Designing a minibinder against an ester cyclase

A proline on a strand, next to an arginine-bearing helix, marks this site on an ester cyclase from Actinomycetes. The binder is a helical protein of 85 residues.

Target sequence: MRTFEVRPGHVPYLPGLTLPGAVVTRFLALVQVTGDADAAQRLMSGIVIFHDVTGFLPRTARRTPSDYAGTLRSQLDALGDSRLVVTELLCDGDHVFVRWRRHGRHRGPINGHPPTGLPLTEMGSTTFRVAEGRIVEVWLQDDRAGLAAQLERNRTVAQVAMEQLSPLTAA

Starting binder: SYVEKLDKLVEDFLKELRSRGLNDDEKENLKILIDVLKKAKAKIKDSQYGELVRQFFKTLKKVFGVPDEMFNKYMNKLNEIVKGN

A model of the two together, with the target as the first chain:
């Protein structure tokens, strides 16, 4: 299976997964799209090393399952009606690579932008390392420049819809 | 007529914009902007429509990142239609 939507609480059957691949697939359905802290405690190590490899200066942080689940809940609140689509899932040993898209609506503040109600699509990839049935390390790369551009585009569209066009508008 | 020439120019711009590929989010944004143009057109005199189209094309360039070459092509055509009125 190359492309599938991750439905909250519904773990898809994907033949040929490694044991790490099965852990990550469960994590996507039970934690990533729900923010469920109890599921996070079961599927993540007590300390997970997060590498944010997006941007000029990659950062590494130590995260707990409950801290990570709280972050997910905040993101799900801001991006309403969100749907996560996996376009690629690859397994190699204890590593699992996921290429994904996340679509939703701008319902809460994102990166300093007030909500517009207009659609947003985030794109990225995440590599997971699994040990002893739990996620222990994560590398996240997402298209932050693309999201920023969408937020600015939506701001312009919302302003034009509110103010309407006028032939008398000064350049 | 002047209005018909401008309507055709708008149609041509939109056709070319769509041919460059729009995702579903961009299609929703474009639908909103087209509706704004229709509402604004209904509130003005025919003689004002050229400047309304100018503002619309500027908005499309900003929202969709229209290449300078394409934008300038349509602005030049717009200027000719306005000048010939």
């Amino acid at each position: 299976m190359r492309t599938f939507e991750v439905r909250p609480g519904h773990v898809p059957y994907l033949p040929g997964l490694t044991l790490p691949g099965a852990v990550v697939t469960r994590f996507l359905a039970l934690v990533q799209v729900t923010g469920d802290a109890d599921a996070a405690q079961r599927l993540m190590s007590g300390i997970v090393i997060f590498h944010d490899v997006t941007g000029f200066l990659p950062r590494t942080a130590r995260r707990t399952p409950s801290d990570y689940a709280g972050t997910l809940r905040s993101q799900l609140d801001a991006l309403g009606d969100s749907r996560l689509v996996v376009t690629e899932l690859l397994c190699d040993g204890d590593h699992v690579f996921v290429r994904w898209r996340r679509h939703g609506r701008h319902r809460g503040p994102i990166n300093g932008h007030p909500p517009t109600g207009l659609p947003l699509t985030e794109m990225g990839s995440t590599t997971f390392r699994v040990a002893e049935g739990r996620i222990v390390e994560v590398w996240l790369q997402d298209d932050r420049a693309g999201l920023a551009a969408q937020l600015e585009r939506n701001r312009t569209v919302a302003q034009v819809a509110m103010e309407q066009l006028s032939p008398l508008t000064a350049a | 007529s002047y209005v018909e020439k401008l309507d055709k120019l708008v149609e041509d711009f939109l056709k070319e914009l769509r041919s460059r590929g729009l995702n579903d989010d961009e299609k929703e944004n474009l639908k909103i902007l087209i509706d704004v143009l229709k509402k604004a057109k209904a509130k003005i005199k025919d003689s004002q429509y050229g400047e309304l189209v100018r503002q619309f094309f500027k908005t499309l360039k900003k929202v969709f990142g229209v290449p300078d070459e394409m934008f300038n092509k349509y602005m030049n055509k717009l200027n000719e239609i306005v000048k010939g009125n």

The structures and outcomes here all come from modelling, and none has been checked by experiment. Residues numbered above 100 belong to the target, and all others to the binder. Binder helices 2 and 3 face the site. Each mutant is built on, and compared with, the best design so far.

1. Q: What do N29I in helix 2 and L52Y and K58R in helix 3 do? A: Predicted affinity increases, and all three are carried forward. N29 hydrogen-bonds to target N154 and touches V157. I29 trades that bond for a broader fit against P119, R153 and V157, whose carbon-rich surfaces plausibly suit isoleucine. Y52 only grazes Q164, whereas leucine lay against L165 and S166, and R58 has no steady partner. The E26 salt bridge to R153 and the contacts of I32 and L33 with V157 are lost. No single mutation can take the credit.

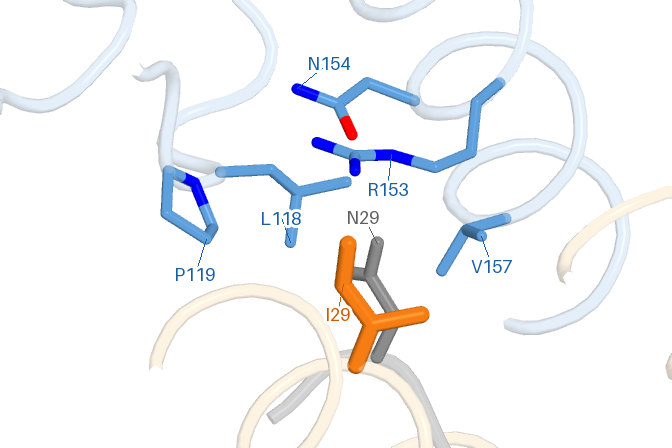
N29I near target P119, R153, N154 and V157, with the old side chain gray, the new one orange and target residues blue. Only one of the repeated predictions is pictured each time, with dashes for its possible hydrogen bonds; the discussion ignores those that don't recur across predictions.

2. Q: How does D25E in helix 2 fare with Q48P in helix 3? A: The predicted effect is negative. The longer E25 reaches target R153 for a salt bridge and keeps P119, but loses aspartate's hydrogen bond to the T121 backbone. Q55 gains a contact with A170. Position 48 has no steady contact either way, though proline may disturb its helix.

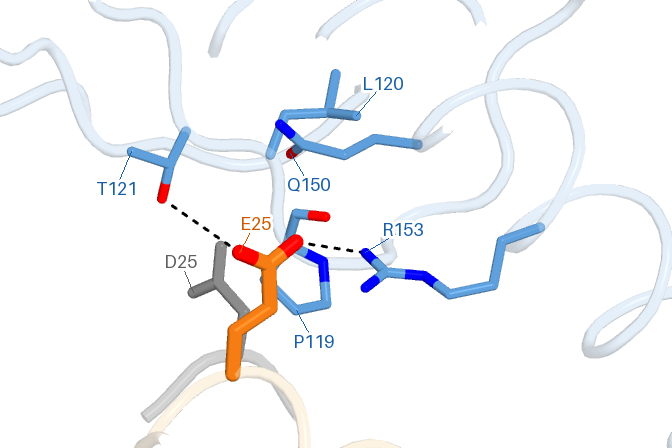
D25E with target P119, T121 and R153.

3. Q: What about D25N and K39A in helix 2, with Y52L? A: This is a poorer predicted binder. Neutral N25 still touches target P119 and bonds to T121, but also loses the backbone bond, which may need a short carboxylate. A39 brushes Q164, and L52 regains L165.

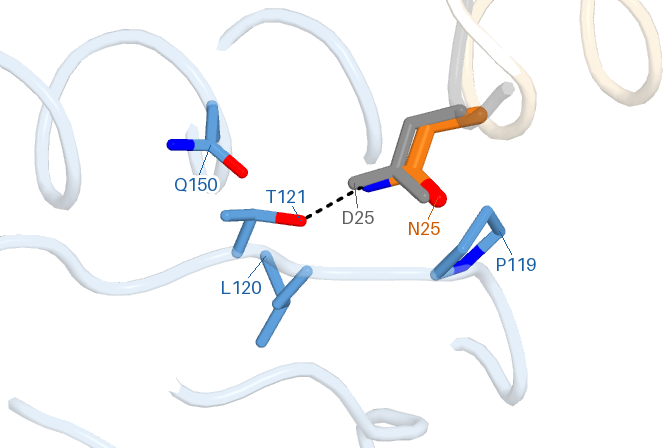
D25N beside target P119 and T121.

4. Q: What follows from E28K and I29M in helix 2, plus Y52M? A: Predicted affinity decreases sharply. E28 forms a salt bridge with target R105, whereas K28 puts a positive charge beside it, probably causing repulsion. Both K28 and M29 lose contact with P119, although M29 keeps R153 and V157. M52 rests against P167.

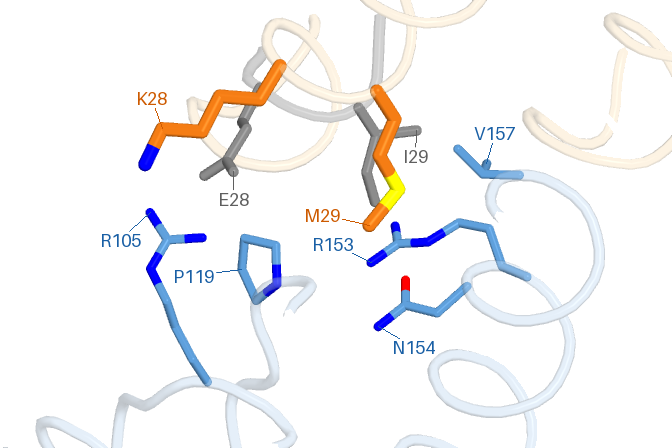
I29M and E28K with target R105, P119, R153 and V157.

5. Q: How do L33W in helix 2 and Q48F and Y52N in helix 3 perform? A: They are predicted to be very harmful. The mutant cannot be placed reliably on the target, so its contacts are unknown. L33 sits against target V160, where tryptophan may be too bulky, but the other mutations could also be responsible.

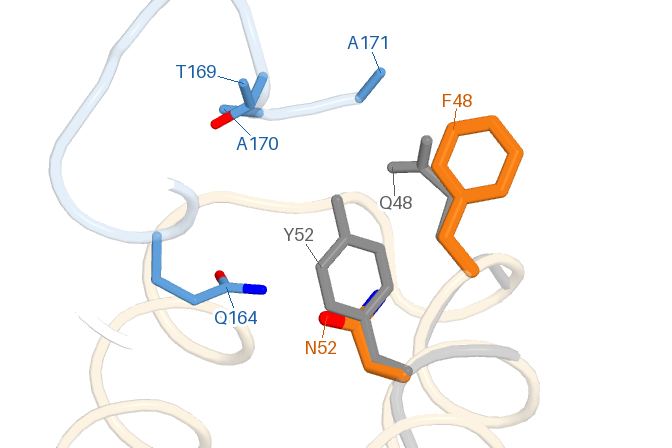
Y52N and Q48F near target Q164, T169, A170 and A171, with the mutant laid onto the earlier design's pose.

6. Q: What happens with D25N and I29Q, plus K62L in helix 3? A: The predicted effect is strongly negative. N25 again lacks the bond to the target T121 backbone. Q29 restores a hydrogen bond to N154 but gives up P119 and R153, which suggests that nonpolar coverage is worth more here. L62 touches T156 as lysine does, and I32 and L33 regain V157.

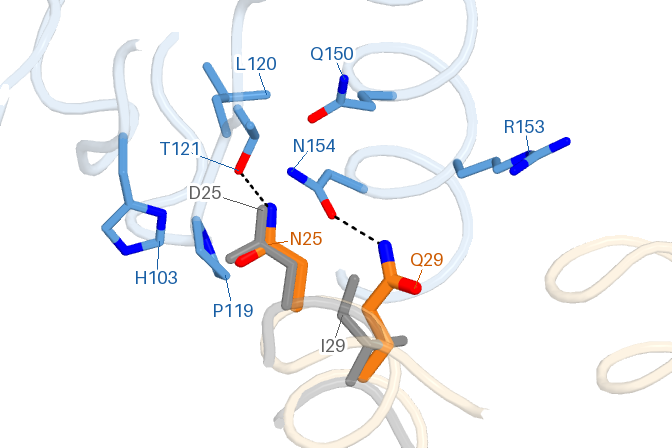
D25N and I29Q with target P119, T121, R153 and N154.

7. Q: What comes of V36A in helix 2 and K77R in helix 4? A: Predicted affinity decreases. V36 nestles against target A161 and Q164, while the smaller alanine only skims V160 and L165, probably leaving space unfilled. I32 gains contact with V157. Position 77 has no steady contact before or after, making V36A the likelier cause.

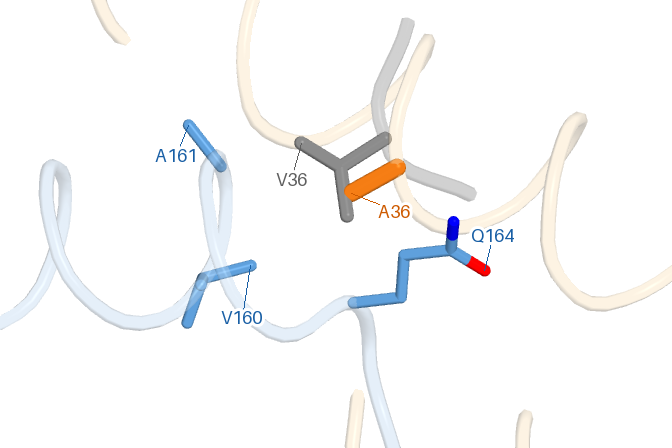
V36A facing target V160, A161 and Q164.

8. Q: What is the effect of I32V in helix 2 and Q55K in helix 3? A: The mutant is a better predicted binder, and both mutations are carried forward. Q55 has no steady partner, but the long, positive K55 forms a salt bridge with target E163. V32 brushes L118 and V157 just as isoleucine does, and L33 regains V157. The charge pair is the likeliest explanation, though it is not tested alone.

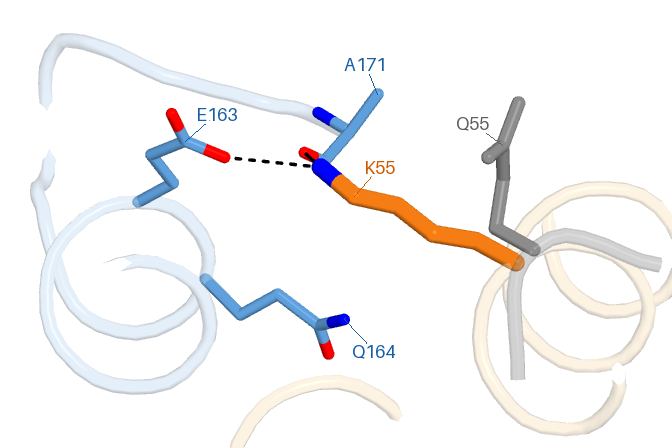
Q55K with target E163 and Q164.

9. Q: How does E28L in helix 2 fare with Q48V? A: The pair is predicted to be harmless, with no clear gain, and is not kept. L28 gives up the salt bridge to target R105 but stays against P119, a natural partner for leucine. V48 has no steady contact. The bridge therefore seems dispensable when a nonpolar side chain covers the proline.

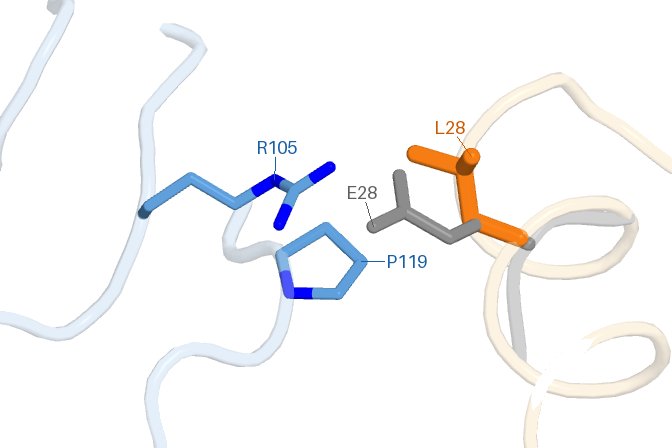
E28L beside target R105 and P119.

10. Q: What do V36I, Y52A and the loop mutation I44V do? A: They are predicted to be harmful. I36 adds target V160 and L165 to valine's contacts, and V44 picks up P167. However, A52 replaces a large ring with a methyl group that just reaches L165, and the salt bridge between K55 and E163 disappears. These losses may outweigh the added contacts.

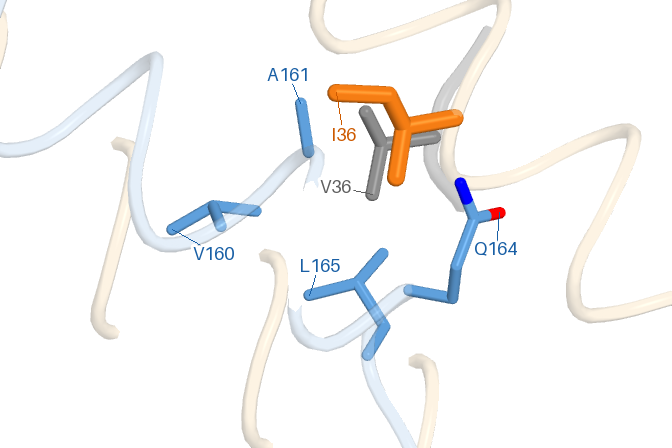
V36I with target V160, A161, Q164 and L165.

11. Q: What about L37F and K38E, neighbours in helix 2? A: This is a much poorer predicted binder. Neither position touches the target steadily before or after, so their contacts do not explain the result. K55 loses its bridge to target E163, perhaps because the larger ring or reversed charge shifts the binder's helices.

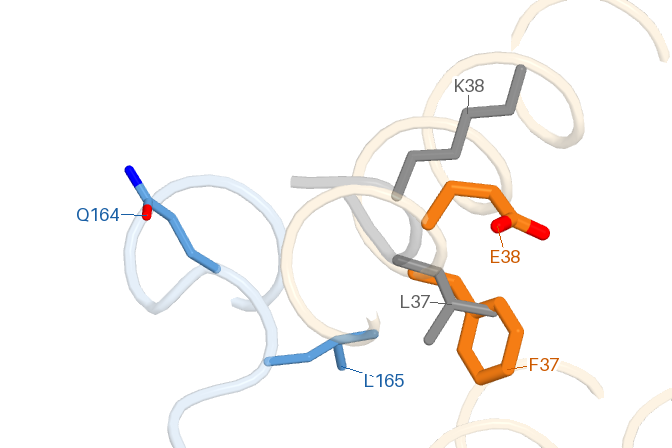
L37F and K38E near target Q164 and L165.

12. Q: How do K62Q and V63R in helix 3 perform? A: Predicted affinity decreases steeply. Q62 retains the contact with target T156. R63 keeps valine's contacts with R153 and V157 and adds a hydrogen bond to N154, but brings its positive charge close to R153. Repulsion is a plausible cause.

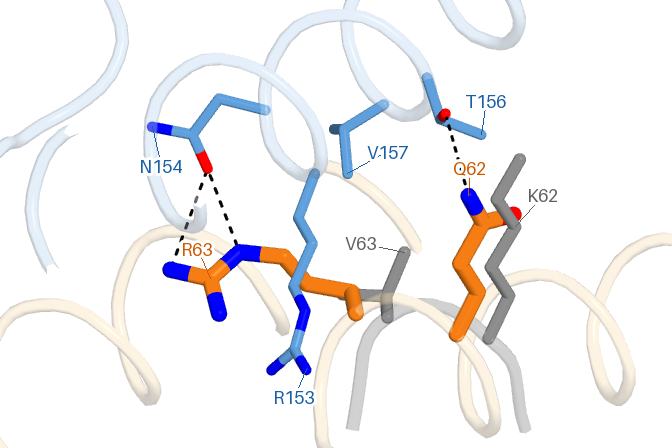
V63R and K62Q with target R153, N154, T156 and V157.

13. Q: What happens when T59F joins K62L in helix 3? A: The predicted effect is negative and large. F59 lies against target V160 as threonine does, L62 has only a faint contact with T156, and K55 loses its bridge to E163. The bulky ring may push this helix away, though K62L could contribute.

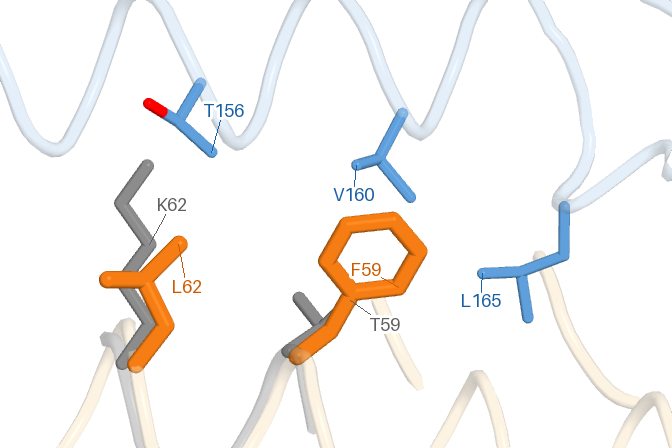
T59F and K62L facing target T156 and V160.

14. Q: What follows from A40E in helix 2, Y52L in helix 3 and N79D in helix 4? A: The set is predicted to be very harmful. E40 presses against target Q164, which alanine only grazes, and L33 gains V160. L52 loses tyrosine's light touch on Q164, and position 79 remains without a steady partner. The contacts offer no clear cause, although the added negative charge may be unwelcome near E163.

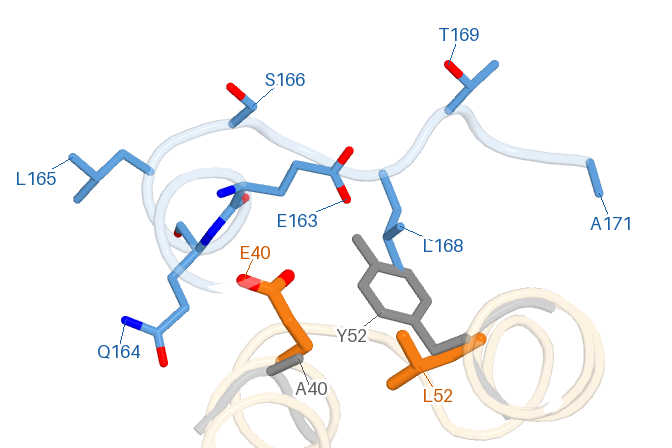
Y52L and A40E near target E163, Q164 and L165.

15. Q: How do E28Q and A40V in helix 2 fare? A: The mutant is a poorer predicted binder. Q28 keeps target P119 and hydrogen-bonds to R105 in place of the salt bridge. V40 fits against Q164 and L168, while K55 loses E163. Since mutant 9 tolerates losing the R105 bridge, extra bulk at position 40 is the likelier problem.

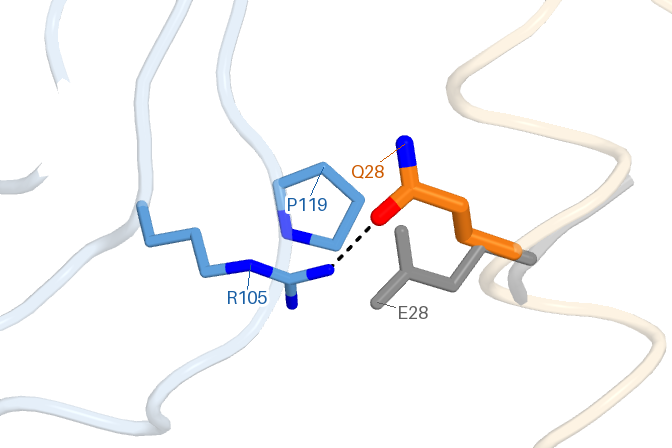
E28Q with target R105 and P119.

The best design overall is mutant 8, which carries N29I, I32V, L52Y, Q55K and K58R. It is a much better predicted binder than the start, and its interface is modelled with confidence.

Final binder: SYVEKLDKLVEDFLKELRSRGLNDDEKEILKVLIDVLKKAKAKIKDSQYGEYVRKFFRTLKKVFGVPDEMFNKYMNKLNEIVKGN

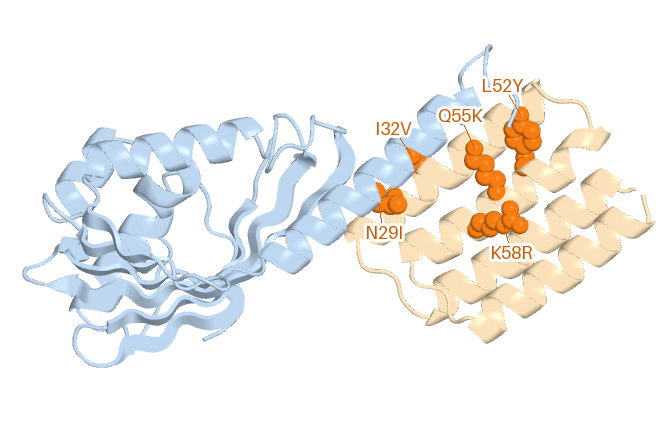
The whole final complex, with the target pale blue, the binder pale orange and the side chains that differ from the start as orange spheres.

What does this target want from a binder? Because the mutations come in groups, the advice for each position is an inference. At the target strands, the predictions favor a short aspartate at binder position 25 to hydrogen-bond with T121, and glutamate or leucine at 28 to cover P119. Isoleucine at 29 spans P119, R153 and V157.

Along the target helix, they favor modest nonpolar side chains: L33 and V63 against V157, and V36 against A161 and Q164. A compact T59 meets V160, K62 lies along T156, and a positive K55 pairs with E163. Tyrosine at 52 is worth retaining, since every mutant replacing it fares worse, though its slight contact does not explain why.

The predictions disfavor positive charge beside target R105 or R153, large rings at binder positions 33, 37 and 59, shrinking V36, and enlarging A40. Extra contacts do not appear to pay when they come with loss of the bridge between binder K55 and target E163.